# Editing a nanobody against the small ribosomal subunit protein uS8c

Sequence of the target, uS8c: MIYDKISDMLCRIRNAQLVKHESVHVFNTIQTRKISAILKKEGYIESFSVSPKSEKILEIRLKYLGTQKKPCITNLKRLSWPGLRFYSKYKDIPPVLNGMGVVIVSTSKGLMTDREARANKVGGELVCSIW

Sequence of the starting nanobody (VHH): QVQLVESGGGMVQPGGSLRLSCAASGFTYDYTIDSWVRRAPGKGPEWVSYISDSGGSIDYADSVKGRFTISRDNAKNTLYLQMNSLKPEDTALYYCARLGFDDIRGVDIIWGQGTQVTVSS

Predicted structure:
């Protein structure tokens, strides 16, 4: 049984990148779609779409760089858990690698990056970090 | 290697007070905030309070404002939560946490193991 579909998504992406798969399947939820949209916008993945075989599945096309096919995503970490939530104001969110990575924040205005949270001056629950 | 260790929990009557401590050790990287989070029986987690590393940012959940006070002793690398006017609803396992970061590990949260607070007649 999977309690945390965000953690499951991050784990599946990490594992798929280790073996250099072109795509990975994750559960299709409102939150996994929003995270995928952020990953696409930030340049970490090529695309994502609902699987034609099942609307419960989201297919994510992974992005690799250079001739050695180095994964675009170096690391993915789940910050808050359903059982243990971590809240921060926008100005207290540290920059990932001097701003080269992102923290995804769940705010009253929706899921967004730490950069967007600062621009909108909203805090929230820290969901995950990518870099 | 890096650890957060909570102490100071226990049983207390309604209206009583407790002071929780969280000792941090083994840290070799920066952090921005230390936080208290609690988990009551049969309920989801609730953040309680946090304090920034500079001391310039402090916040409380509405449910504890005016009753709880967060503080730090930088010389001892210890976080405190003074809990006054305790209610049965404050019964929970209380965790401290640290939002840390560096150039290698990125951003991460380090959690303690928790200390039990029980408020009952």

The site lay mainly along target residues K77 to L97, with V103, L126, S129 and W131 alongside. Much of it was hydrophobic, including L79, L84, F86, P94 and V96, while K77, K89 and D92 supplied charges. In the starting design, the binder's CDR3 covered target L79, F86 and P94 and formed a salt bridge with K77. CDR1 and CDR2 gathered around target D92, and framework residues lay against G83, L84 and F86.

Residues are numbered sequentially along each chain rather than by an antibody scheme. All structures and outcomes described here were computed predictions, and none came from an experiment.

## R98N

The CDR3 edit R98N ranked far worse than the starting design, which remained the current lead. Binder R98 had only grazed target F86, yet with asparagine there the nanobody could not be placed reliably on the target. So marginal a contact did not explain the loss, although the arginine may have helped to hold CDR3 in shape.

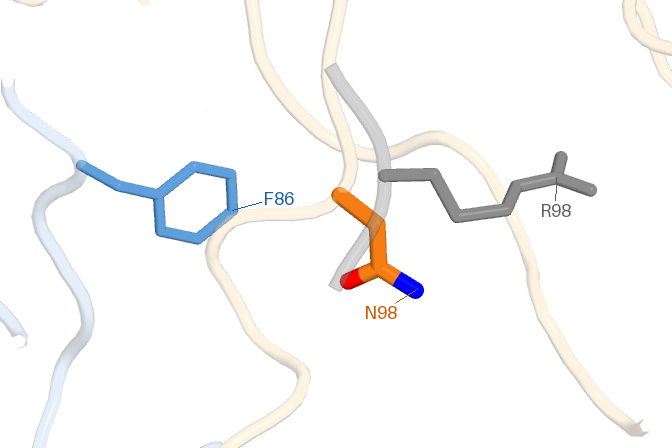
R98N is overlaid on the earlier design's pose near target F86, with the old side chain in gray, the new one in orange and target residues in blue. Here and below, any dashes link polar atoms that lie close in one sampled model; a bond that most other predictions lack is treated as absent in the text.

## D30S/S52T

Combining D30S in CDR1 with S52T in CDR2 gave a better predicted binder, which became the current lead. Binder position 30 made no consistent contact with either side chain. At position 52, serine had scarcely reached target D92, whereas threonine, which keeps the hydroxyl and adds a methyl group, rested against it.

The surrounding contacts also shifted. Binder Y31 gained a hydrogen bond to the backbone of target D92 and packing against P94, and binder F101 reached target V96. Binder I33 drew back from target F86 and D92, and binder Y50 lost its packing against target K89. A closer fit around D92 was a plausible reason for the gain, but the two edits were not separated.

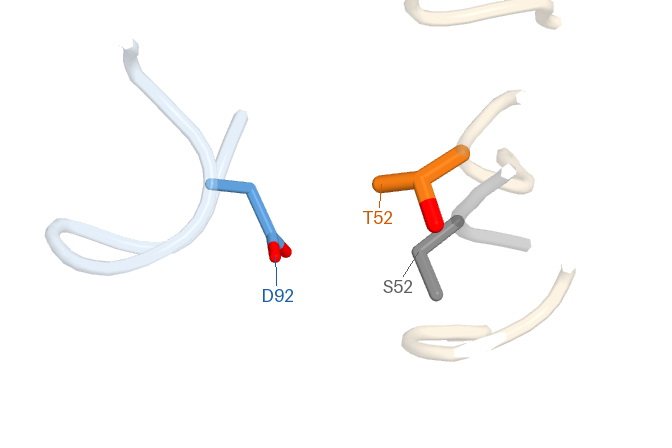
The binder edit S52T is shown beside target D92.

## I109P

I109P, in CDR3, was predicted to be beneficial and was carried forward. In the preceding lead, binder I109 had lain against target F86, and the proline engaged L79 as well. Elsewhere, binder Y95 gained contact with target L84 and binder L99 with target L126, while binder F101 and V107 lost target V96 and W131, respectively. Proline offers a compact nonpolar ring and restricts the backbone, so it may have settled the end of the loop onto this hydrophobic patch.

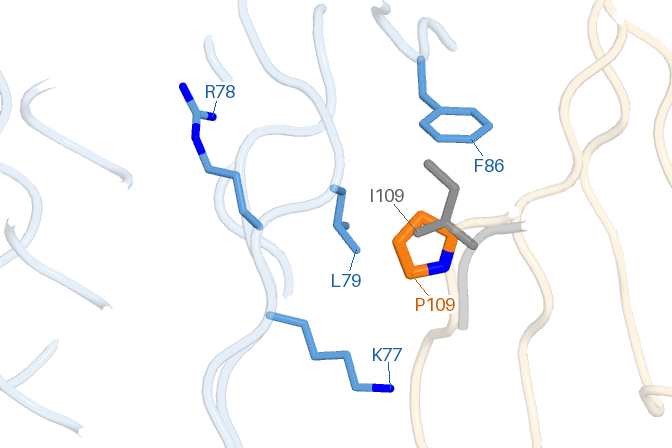
I109P is shown with target K77, R78, L79 and F86.

## V107L

The design carrying V107L in CDR3 ranked worse than the current lead and was set aside. Binder V107 had sat against target L79, V96 and S129. Leucine kept L79 and V96, exchanged S129 for P94 and formed a hydrogen bond from its backbone to target K77. Meanwhile, binder L99 lost its hold on target L79 and L126. The longer side chain may have disturbed the neighbouring packing by more than its own new contacts could repay.

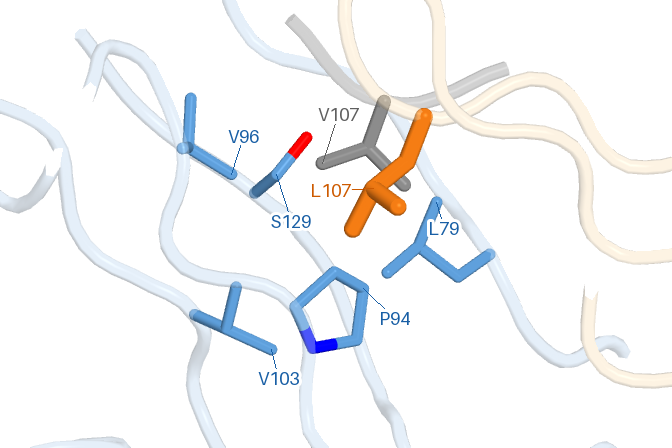
V107L is shown among target L79, P94, V96, V103 and S129.

## I33K/S57M/G106V

I33K/S57M/G106V, with one edit in each CDR, was predicted to be severely damaging and was not kept. No dependable pose emerged, leaving only the earlier contacts as a guide. Binder I33 had lain at the fringe of target F86, S88, D92 and L126, where lysine would bring a charge into partly nonpolar surroundings. Methionine could not reproduce the hydrogen bond from the binder's S57 hydroxyl to target D92. Binder G106 had skirted target V96, L97 and W131, and valine would add bulk and limit the loop's flexibility. Any of these changes could have contributed.

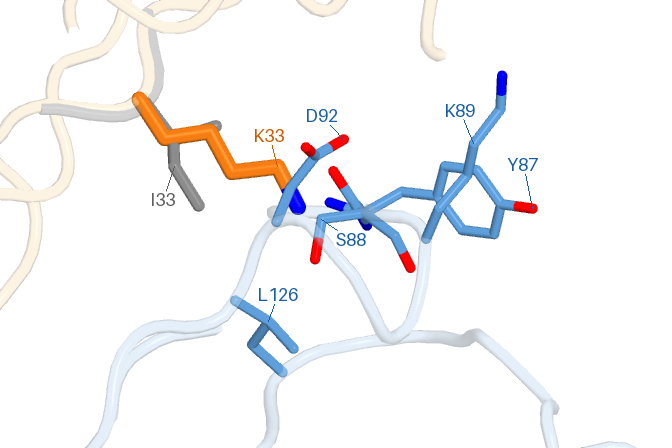
I33K is overlaid on the earlier design's pose with target Y87, S88, K89, D92 and L126.

## Y50E

Y50E in CDR2 produced a much poorer predicted binder, so the tyrosine stayed. Binder Y50 had lain across target Y87, S88 and D92 while hydrogen bonding to D92 and to the backbone of K89. Glutamate engaged only target Y87, through packing and a hydrogen bond to its backbone. New contacts from binder P45 to target L84 and from the binder's V107 backbone to target K77 did not compensate. Loss of the tyrosine's network was the likely cause, perhaps aggravated by placing a carboxylate near the acidic D92.

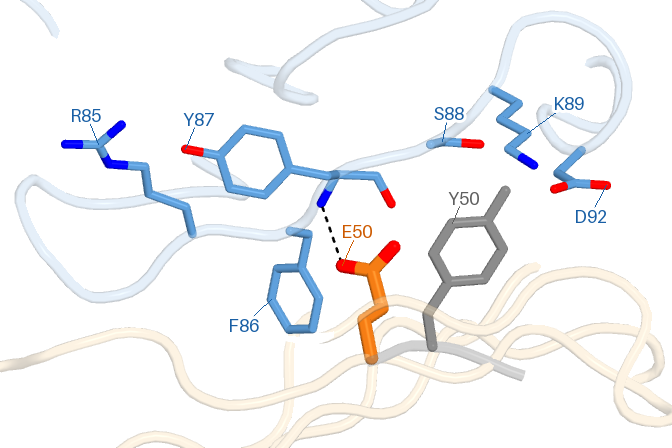
Y50E is shown against target R85 to K89 and D92.

## T52S/I58M

The CDR2 pair T52S/I58M ranked far below the current lead and was discarded. The reversion to serine removed the threonine that had rested on target D92, while binder I58 had been only in glancing contact with target K89. The variant had no trustworthy binding pose. These modest contacts did not account for so large a drop, and neither edit could be blamed alone.

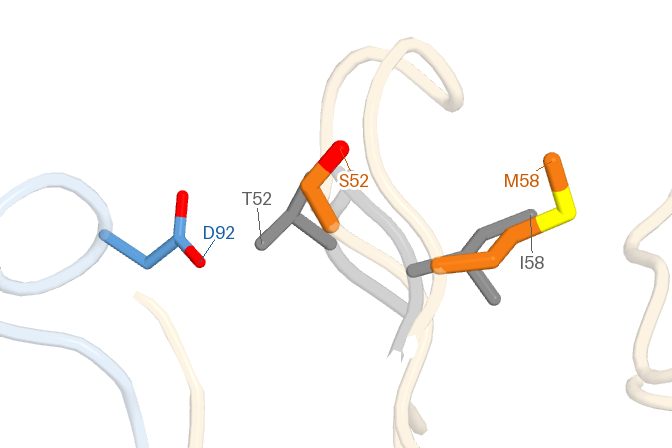
T52S/I58M is overlaid on the earlier design's pose near target D92.

## I33D/S57G/R98G

I33D/S57G/R98G, spread over the three CDRs, was predicted to be strongly deleterious and left the current lead unchanged. The complex could not be modelled with confidence. Aspartate at binder position 33 would put a negative charge near target D92 and the nonpolar F86 and L126. Glycine at 57 removed the hydroxyl that had bonded to D92, and glycine at 98 may have loosened CDR3. The result agreed with the earlier sensitivity of binder R98, without showing which edit mattered most.

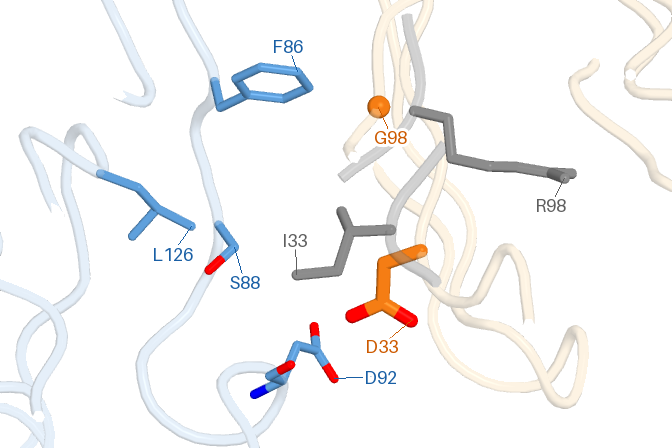
I33D/R98G is overlaid on the earlier design's pose with target F86, S88, D92 and L126.

## F101L/I110V

Together, the CDR3 edits F101L/I110V were expected to hurt binding, and neither was retained. Binder F101 had packed against target P94, whereas leucine met P95 instead, and binder V107 lost contact with target V96. Binder position 110 remained at the margin of target F86 with either residue. Aromatic rings often stack well on proline, so losing the ring at 101 was a reasonable explanation, although I110V could also have played a part.

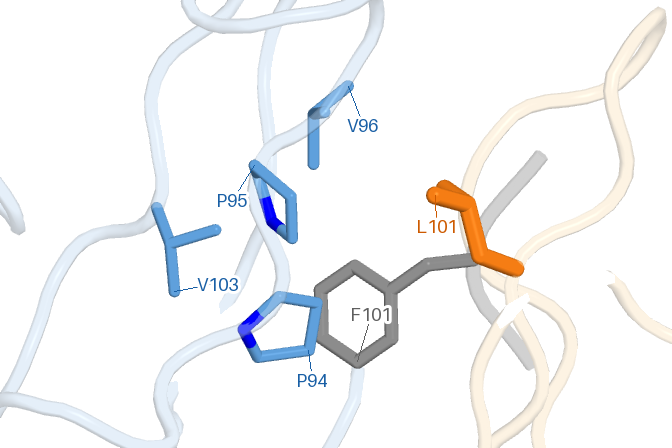
F101L is shown with target P94, P95, V96 and V103.

## Y50I

With Y50I in CDR2, the design ranked far worse and was dropped. Isoleucine touched only target S88, giving up the tyrosine's packing against Y87 and D92 and its hydrogen bonds to D92 and the K89 backbone. Because this uncharged replacement also fared badly, repulsion of the kind possible with glutamate was not needed for a large loss. The position appeared to depend on the reach and hydroxyl of tyrosine.

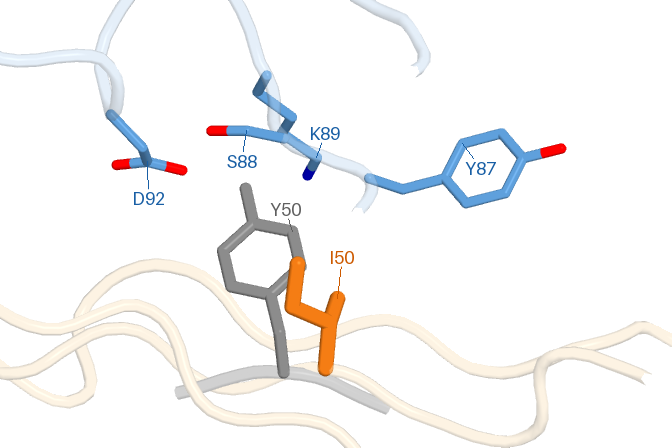
Y50I is shown beside target Y87, S88, K89 and D92.

## D53S/S54N/F101W

D53S/S54N in CDR2, together with F101W in CDR3, was predicted to be advantageous, and all three edits entered the current lead. Binder positions 53 and 54 had no lasting contact with the target before or after. Tryptophan at 101 preserved the packing against target P94 and added a hydrogen bond to its backbone. The indole combines an aromatic face with an NH donor that phenylalanine lacks, which offered the most direct explanation. An indirect contribution from the CDR2 edits, including the removal of a negative charge, remained possible.

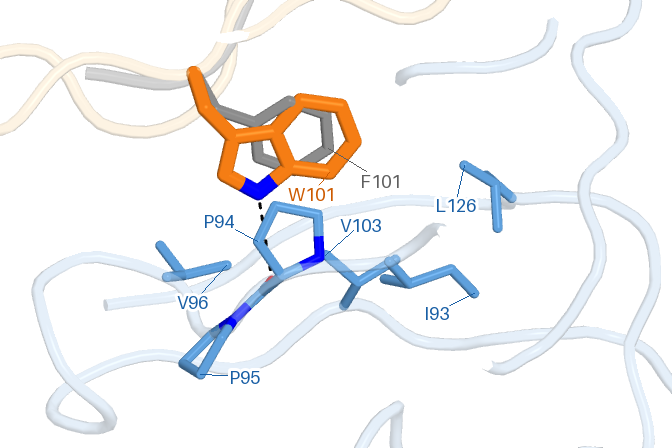
F101W is shown with target I93 to V96, V103 and L126.

## T52S/W101F/D103P

T52S in CDR2 with W101F/D103P in CDR3 made a poorer predicted binder, which was not taken further. Serine at binder position 52 fell back to a faint contact with target D92, and phenylalanine at 101 stayed on target P94 but lost the hydrogen bond. Binder position 103 only brushed target L97 in either form, while binder Y31 gained packing against target D92. The decline was consistent with a useful role for T52 and W101, though the new proline might also have affected the loop.

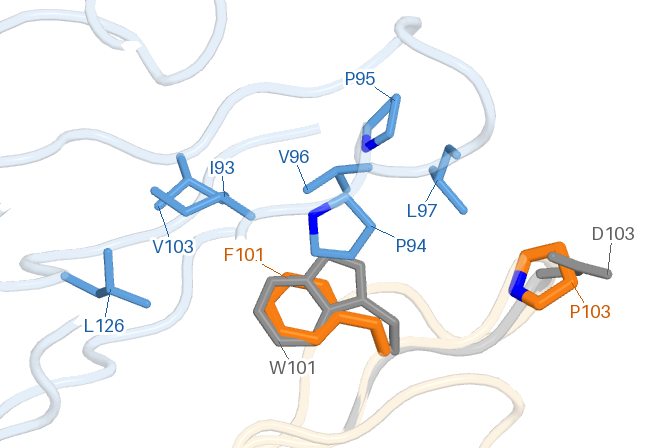
W101F/D103P is shown with target I93 to L97, V103 and L126.

## I33R/L99F/R105K

I33R in CDR1 with L99F/R105K in CDR3 was expected to hurt greatly, and the current lead stood. No reliable arrangement of the two proteins was found. Binder L99 had nestled among target L79, F86 and L126, where a larger, rigid phenylalanine may not have fitted. Arginine placed a charge at binder position 33, as lysine and aspartate had in other poorly ranked combinations. R105K kept the charge of a binder residue that had hardly reached target W131, but the individual effects could not be resolved.

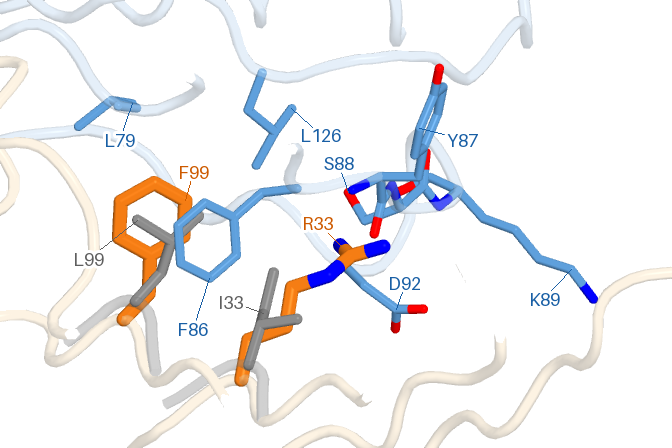
I33R/L99F is overlaid on the earlier design's pose with target L79, F86 to K89, D92 and L126.

## T52S/W101F/I104Y

The combination T52S/W101F/I104Y ranked far worse and was not adopted. Its position on the target was too uncertain for contacts to be assigned. The reversions again removed the threonine beside target D92 and the indole that had bonded to target P94. In CDR3, binder I104 had made only passing contact with target L97. The same reversions had cost less alongside D103P, suggesting that tyrosine at 104 was unfavourable in this background, although the contacts did not show why.

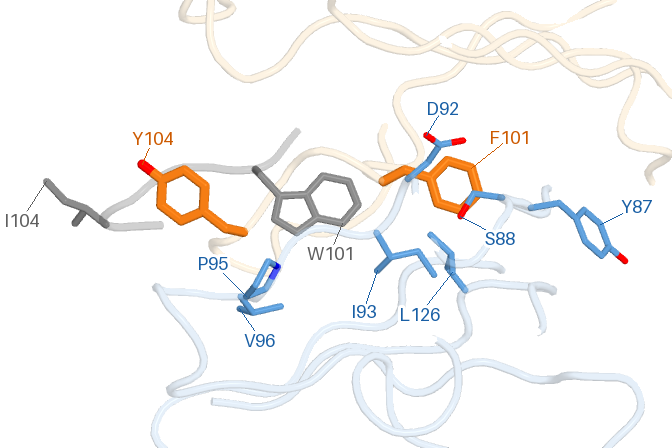
W101F/I104Y is overlaid on the earlier design's pose with target Y87, S88, D92, I93, P95, V96 and L126.

## Y50H

Y50H in CDR2 was predicted to be deleterious, and tyrosine was retained. Histidine only skimmed target Y87 and S88 and did not reproduce the hydrogen bonds to D92 and the K89 backbone. Binder D59 also lost contact with target K89, while the backbones of binder R105 and V107 gained hydrogen bonds to target K77. The penalty was smaller than those of glutamate and isoleucine in an earlier lead, but this shorter aromatic side chain still seemed unable to span the site.

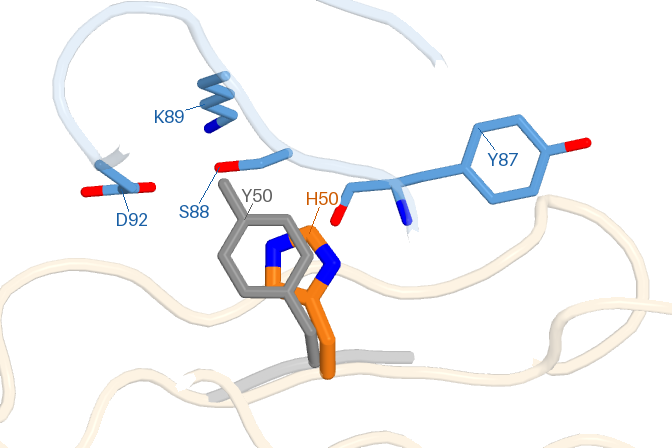
Y50H is shown beside target Y87, S88, K89 and D92.

## The resulting design

The best design overall carried D30S/S52T/D53S/S54N/F101W/I109P. It ranked far better than the starting nanobody, and its interface was predicted with moderate confidence.

Its sequence was: QVQLVESGGGMVQPGGSLRLSCAASGFTYSYTIDSWVRRAPGKGPEWVSYITSNGGSIDYADSVKGRFTISRDNAKNTLYLQMNSLKPEDTALYYCARLGWDDIRGVDPIWGQGTQVTVSS

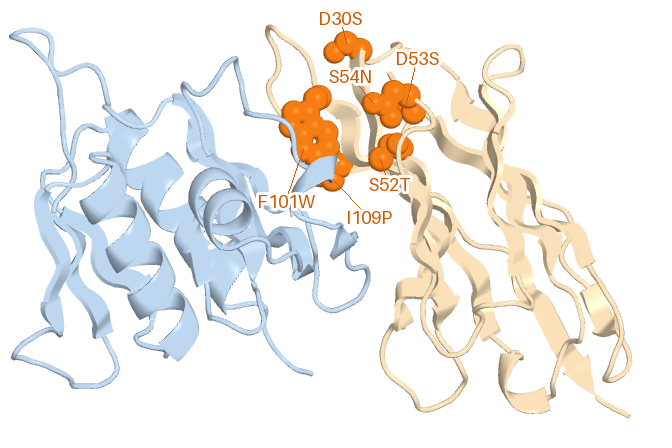
The whole final complex is shown with the target in pale blue, the binder in pale orange and the side chains that differ from the start as orange spheres.

## What the predictions favoured against uS8c

Around target Y87 to D92, the predictions favoured side chains that combined close packing with hydrogen bonding. Binder Y50 was the clearest case, since acidic, aliphatic and smaller aromatic replacements each ranked lower. Binder Y31, T52 and S57 completed the contacts with D92, although Y31 was never edited and the other two changed only in combinations.

Over target L79, F86, V96 and L126, the preference was for nonpolar residues of fitting size. Single edits favoured proline over isoleucine at binder position 109 and valine over leucine at 107, with L99 packed alongside. At target P94, the best-ranked design offered an aromatic ring with a hydrogen-bond donor, binder W101, though that edit was never isolated. The salt bridge from binder D108 to target K77 and the framework contacts of Y95 and W111 with target L84 also formed part of the interface but were not probed.

The predictions argued against replacing binder Y50, lengthening V107 or giving up R98, which mattered despite its slight contact. More tentatively, because the edits came in groups, they disfavoured a charge at binder position 33, loss of the hydroxyl at 57, extra bulk at 99 or 104, and loss of the aromatic ring at 101.